Designing a minibinder against FabZ

A tyrosine on a β-strand stood out in the site examined on FabZ, a bacterial 3-hydroxyacyl-[acyl-carrier-protein] dehydratase. Around it lay accessible backbone groups, a partly hydrophobic helix and several loops. The binding effects and structures described here were predicted by a model, and none is an experimental result.

Target sequence: MEQAEIQSLLPHRYPFLLVDRIKELDVDRRIVGIKNVTINEPFFQGHFPGRPVMPGVLIIEAMAQVGGVLAFKSTAPTGRPVVYLTGIDGAKFRKPVVPGDQLRFEVDLLKKRPPFWKMQAKAFVDNELVCEAEVTAMVTEEKT

Starting binder, 64 residues in three helices: SDALVRRIADSWERSFDKLDSRYEKEGHLELARMDLRRAERAGHDDVARGFREAVERLERKLAQ

Each trial applied a change to the current lead, meaning the best design up to that point, and was judged against it.

Trial 1. H44R replaced a binder loop histidine that rested against target V82, Y84 and K143 and hydrogen-bonded to Y84 and the E141 backbone. The likely effect, as modelled, was much weaker binding, and the change was dropped. The variant could not be placed reliably on the target. Arginine may have been too long and flexible for a spot occupied by a compact ring.

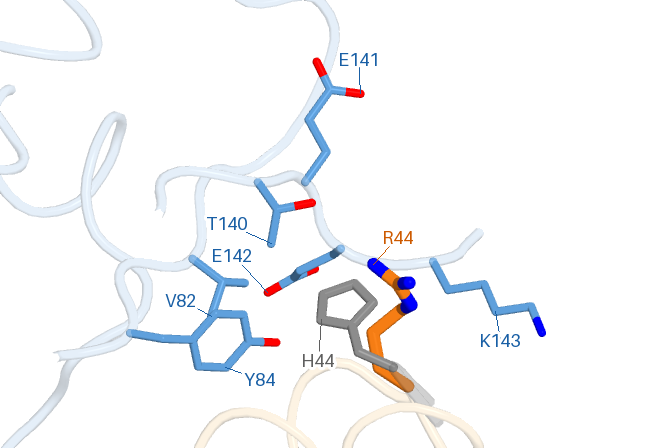
H44R beside target V82, Y84, E141 and K143, with the old side chain gray, the new one orange and target residues blue. These views use one predicted model apiece and draw its polar contacts as dashes; the discussion ignores those that don't recur across predictions.

Trial 2. F51Q altered a phenylalanine in binder helix 3 that lay against target Y84 and T86. Computed for F51Q: weaker binding to the target. No dependable bound arrangement emerged, but a polar amide was plausibly a poor substitute for a nonpolar ring covering the strand.

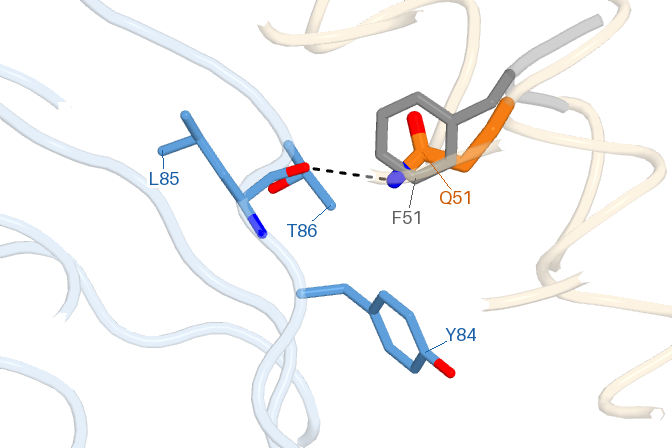
F51Q with target Y84, L85 and T86.

Trial 3. F51M exchanged the same ring, the partner of target Y84 and T86, for methionine. It made predicted binding weaker, so F51 stayed. The binder's placement was again uncertain. Since polar and nonpolar replacements both fell short, the flat, rigid shape of phenylalanine probably mattered.

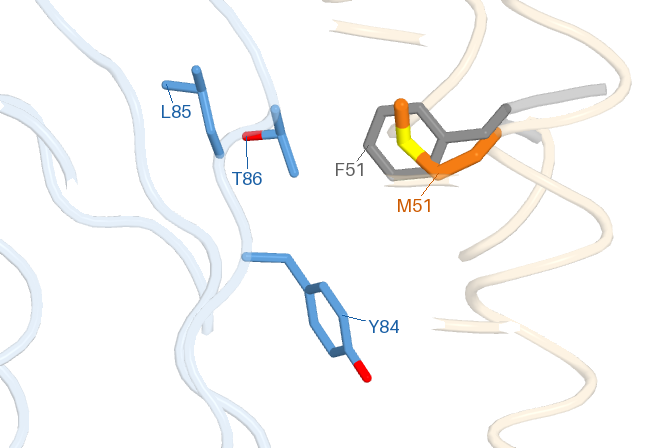
F51M with target Y84, L85 and T86.

Trial 4. D35G removed an aspartate in binder helix 2 that touched target Y84 and hydrogen-bonded to the L85 backbone. Once D35G was in the sequence, expected affinity was about unchanged, and the current lead stood. Glycine only grazed Y84. Binder L19 and Y23 gained contacts while W12 lost some, so either these shifts compensated or aspartate had contributed little overall.

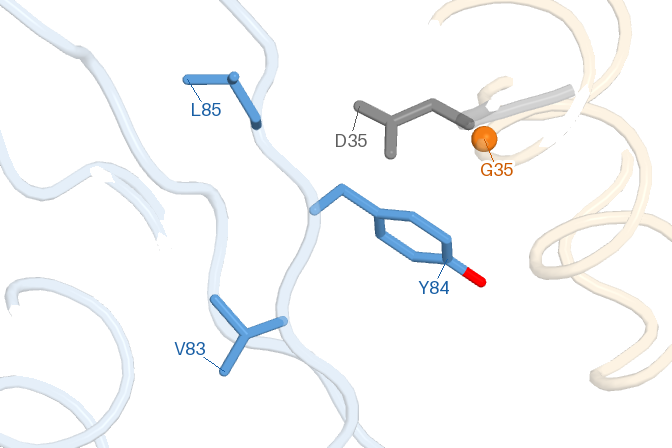
D35G next to target V83, Y84 and L85.

Trial 5. K18G removed a lysine in binder helix 1 that only brushed target D89. The computed verdict on this variant was roughly neutral for binding, and it was not kept. Glycine made no lasting contact, and a hydrogen bond to the target I88 backbone passed from binder S15 to S11. The lysine apparently added little at this stage.

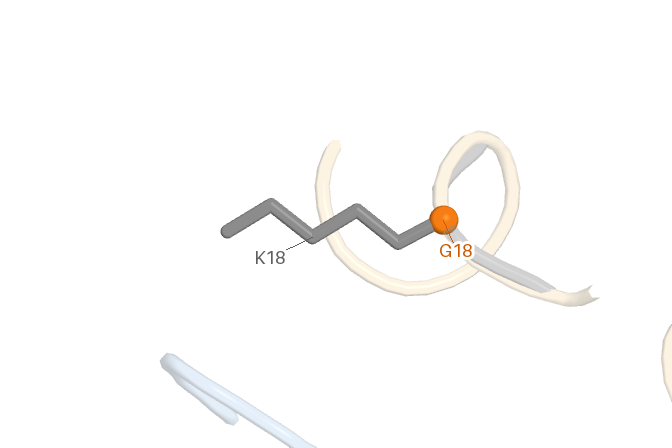
K18G, with the old binder laid onto the new pose and no target residue near enough to draw.

Trial 6. H44K put lysine in place of the binder histidine lodged among target V82, Y84, E141 and K143. Its likely effect was a large loss of predicted binding. The model settled on no trustworthy complex. As with arginine, a long cationic chain seemed unable to reproduce the ring's combination of packing and hydrogen bonding.

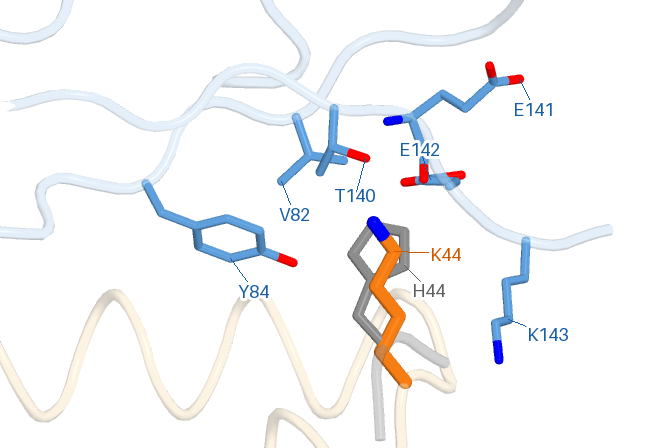
H44K laid onto the earlier design's pose, with target V82, Y84, E141 and K143.

Trial 7. R7A shortened an arginine in binder helix 1 that leaned on target F116. Computed for R7A: weaker binding. Alanine had no consistent partner, and binder W12 lost its hydrogen bond to the target T86 backbone. New packing by binder I8, L31 and D35 apparently did not make up for the arginine's reach.

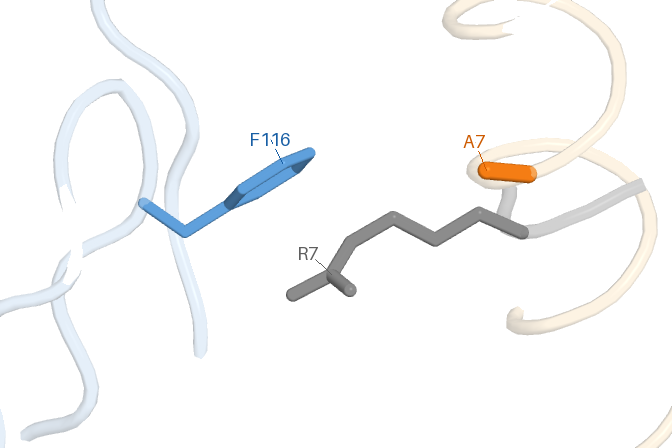
R7A with target F116.

Trial 8. W12Y replaced a tryptophan in binder helix 1 that covered target L85, T86 and I88 and hydrogen-bonded to the backbones of L85 and T86. It made modelled binding stronger, and the variant became the current lead. Tyrosine kept the L85 bond and T86 packing, while binder S11 gained a bond to the I88 backbone and H28 lost touch with I88. The smaller ring may have let the helix sit more comfortably along the strand.

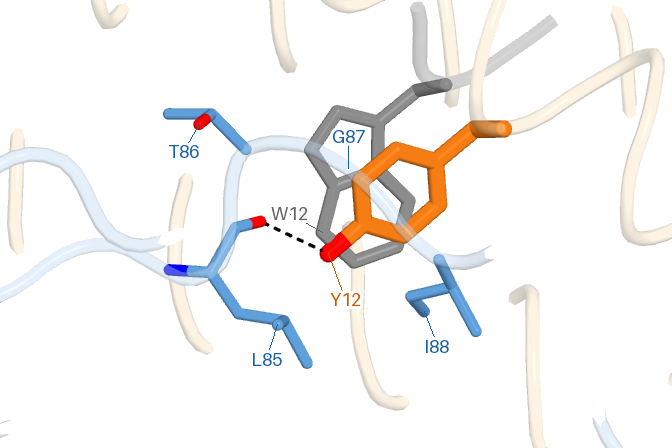
W12Y along target L85, T86, G87 and I88.

Trial 9. D35Q substituted glutamine for the binder aspartate that contacted target Y84 and the L85 backbone. With D35Q in the sequence, predicted affinity was much higher, and the current lead became W12Y+D35Q. Glutamine kept the backbone bond, packed against L85 and hydrogen-bonded to target E61, while binder R38 gained a bond to the V83 backbone. A longer, neutral amide probably suited the neighbourhood of acidic E61. A charge penalty offsetting aspartate's contacts would also explain why glycine had been tolerated.

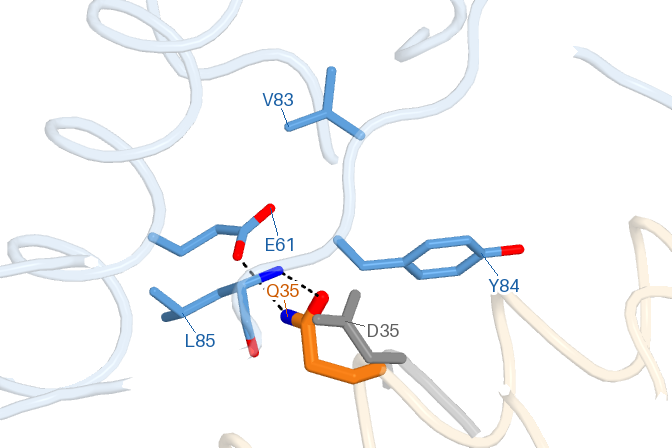
D35Q with target E61, V83, Y84 and L85.

Trial 10. L31V shortened a leucine in binder helix 2 that nestled against target V57, I60 and L85. The modelled verdict was strongly destabilizing for binding, and leucine stayed. Valine reached only V57, and binder Y12 and F51 also lost packing. Despite gains elsewhere, the shorter side chain probably left this hydrophobic patch underfilled.

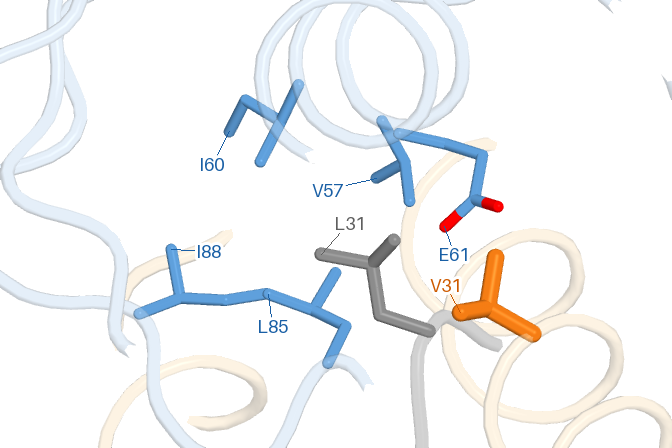
L31V with target V57, I60, E61, L85 and I88.

Trial 11. H44T placed threonine where the binder histidine packed among target V82, Y84 and K143 and bonded to Y84 and the E141 backbone. The likely effect, by computation, was far weaker binding. Only the hydrogen bond to Y84 survived. That bond alone seemed insufficient without the ring's packing and its link to E141.

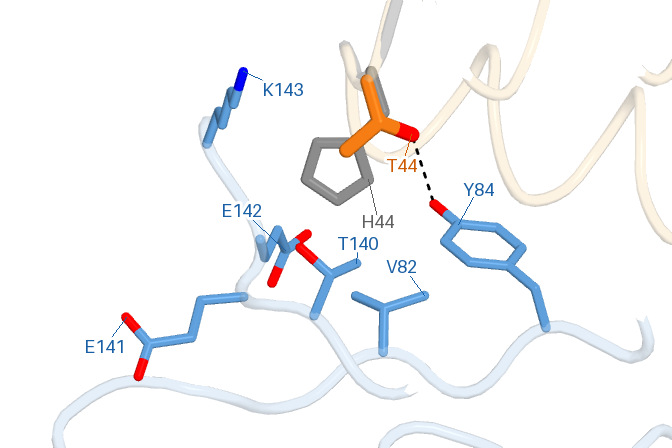
H44T beside target V82, Y84, E141 and K143.

Trial 12. I8R replaced an isoleucine in binder helix 1 that touched target T86. Computed for I8R: much weaker binding. Arginine still met T86, but binder L4 lost target M138 and binder R7 lost F116. The long, charged side chain may have disturbed the seating of this end of the helix.

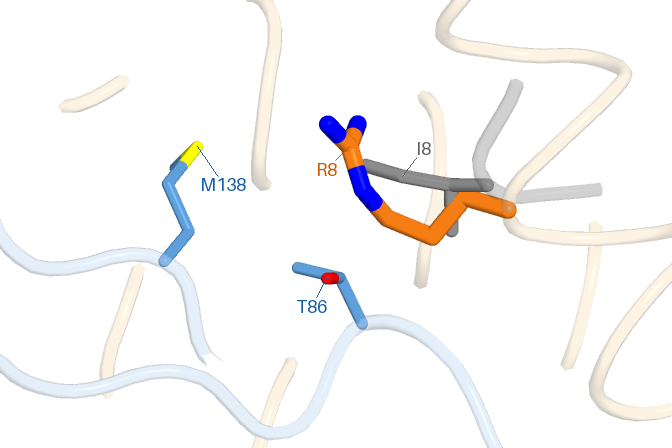
I8R with target T86 and M138.

Trial 13. H28F changed a histidine in binder helix 2 that lay against target I88. It made predicted binding essentially no different and was not carried forward. Phenylalanine touched target V57, I88 and A91, and binder R14 gained a salt bridge with D89. The contacts did not explain the lack of benefit.

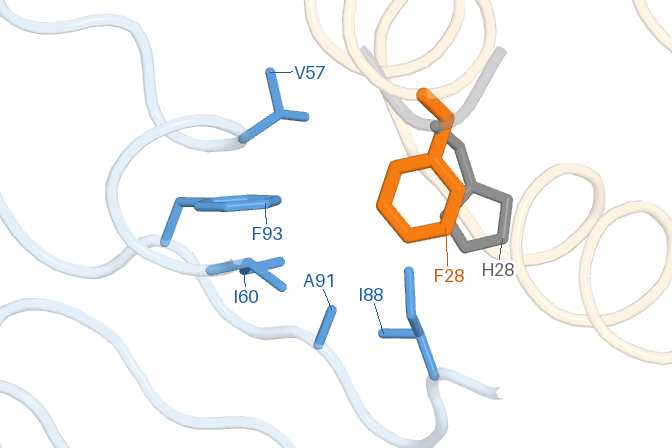
H28F among target V57, I60, I88, A91 and F93.

Trial 14. S15L replaced a serine in binder helix 1 that touched target I88 and hydrogen-bonded to its backbone. Once S15L was present, expected affinity was higher, and the current lead became W12Y+D35Q+S15L. Leucine packed against target I88 and F93, binder K18 engaged A91, and R14 paired with D89. Burying nonpolar surface probably outweighed the loss of the serine's bond and of some packing by binder R7, Y12 and H28.

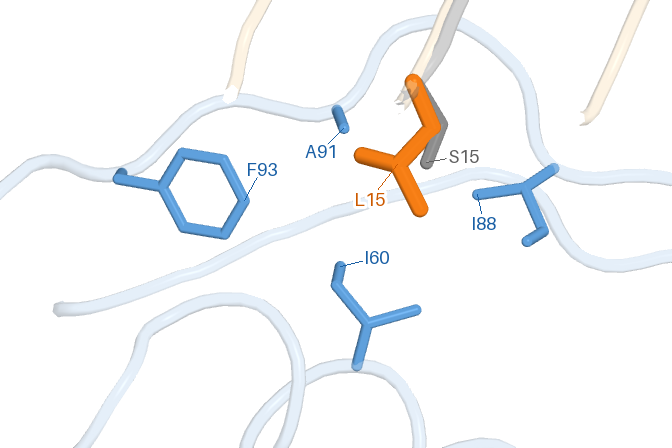
S15L with target I60, I88, A91 and F93, the old binder laid onto the new pose.

Trial 15. H28L replaced the binder histidine that now rested on target V57. The predicted verdict was about neutral for binding, so histidine stayed. Leucine made the same contact. Together with H28F, this suggested a tolerant position where extra hydrophobicity earned little.

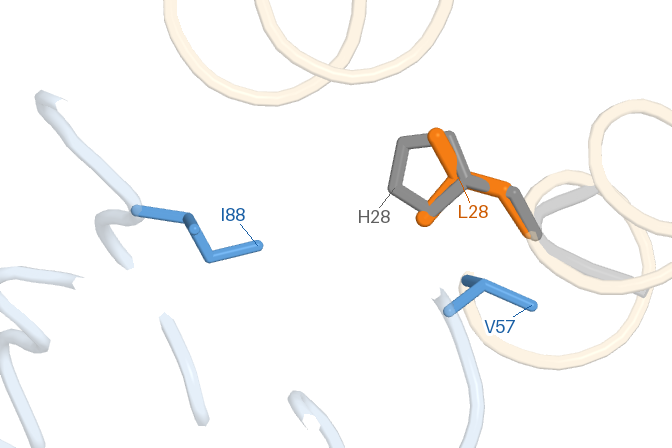
H28L with target V57 and I88.

Trial 16. A39G removed a methyl group in binder helix 2 that sat against target Y84. The likely effect in the model was neither stronger nor weaker binding, and alanine was retained. Glycine scarcely reached Y84, implying that this small contact was dispensable.

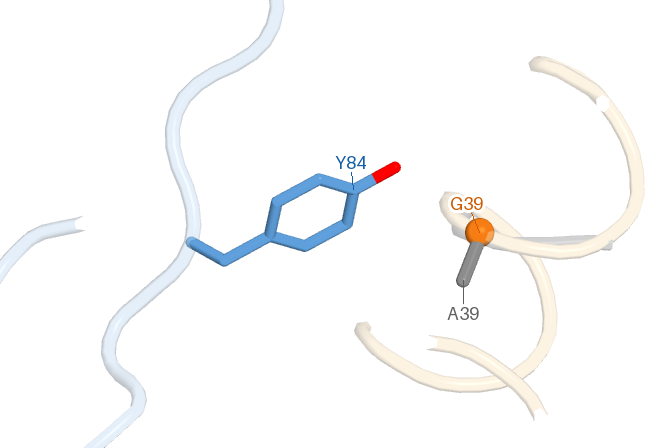
A39G beside target Y84.

Trial 17. E24L replaced a glutamate in binder helix 2 that contacted target H47, P55 and V57 and hydrogen-bonded to the G56 and V57 backbone. Computed for E24L: far weaker binding. Leucine merely skimmed G56 and V57, and binder Y12, L15 and K18 lost contacts too. The carboxylate had probably anchored the binder by accepting bonds from backbone NH groups at the start of the target helix, which leucine could not do.

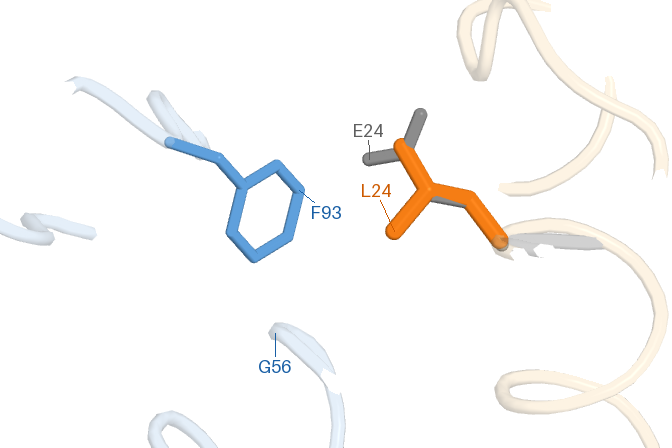
E24L with target G56 and F93, the old binder laid onto the new pose.

Trial 18. L19E altered a binder loop leucine that lay against target V57 and F93. It made modelled binding much weaker. Glutamate hardly met F93, and binder Y12, L15 and K18 lost packing, although E24 gained a bond to target H47. The cost of burying a charge on this nonpolar surface was the probable cause.

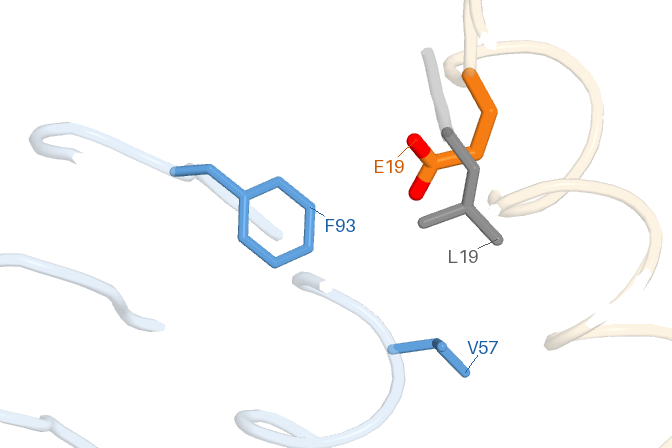
L19E with target V57 and F93.

Trial 19. M34Y replaced a methionine in binder helix 2 that touched target F16. With M34Y in place, predicted affinity was lower, and methionine stayed. Tyrosine met target H12 instead, binder Q35 and S21 lost their bonds to the L85 backbone and H47, and K18 lost its packing on A91. The bulkier ring may have nudged the binder out of position.

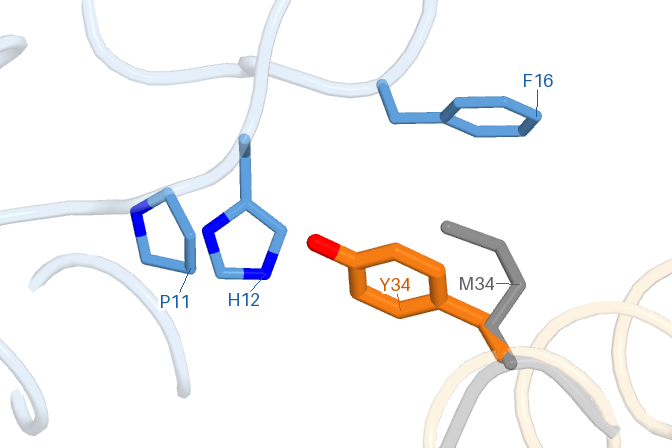
M34Y near target P11, H12 and F16.

The best design overall was W12Y+D35Q+S15L, with a confidently modelled interface and much stronger predicted binding than the start.

Final sequence: SDALVRRIADSYERLFDKLDSRYEKEGHLELARMQLRRAERAGHDDVARGFREAVERLERKLAQ

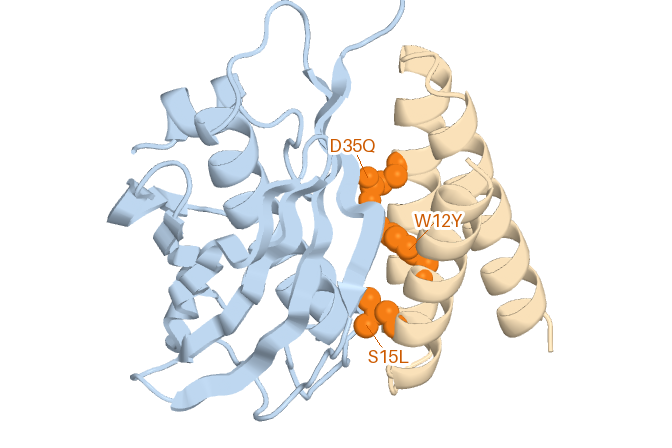
The final complex, with the target pale blue, the binder pale orange and the side chains from W12Y+D35Q+S15L as orange spheres.

Along the target strand from Y84 to I88, the predictions favored binder side chains that both packed and hydrogen-bonded to the backbone: tyrosine over tryptophan at 12, and glutamine over aspartate or glycine at 35. Around target Y84 they favored rings, with histidine at binder 44 and phenylalanine at 51. The nonpolar surface of target V57, I60, I88 and F93 suited leucines at binder 15, 19 and 31, while the G56 and V57 backbone suited glutamate at 24. Binder R7, I8 and M34 were also preferred over the replacements tried, whereas positions 28 and 39 were tolerant. Position 18 tolerated glycine, but was tested only before it engaged target A91.

The predictions disfavored introducing charge at binder 8, 19 or 44, shortening 7 or 31, giving up the rings at 44 or 51, placing tyrosine at 34, and trading the hydrogen bonds of E24 for a nonpolar side chain.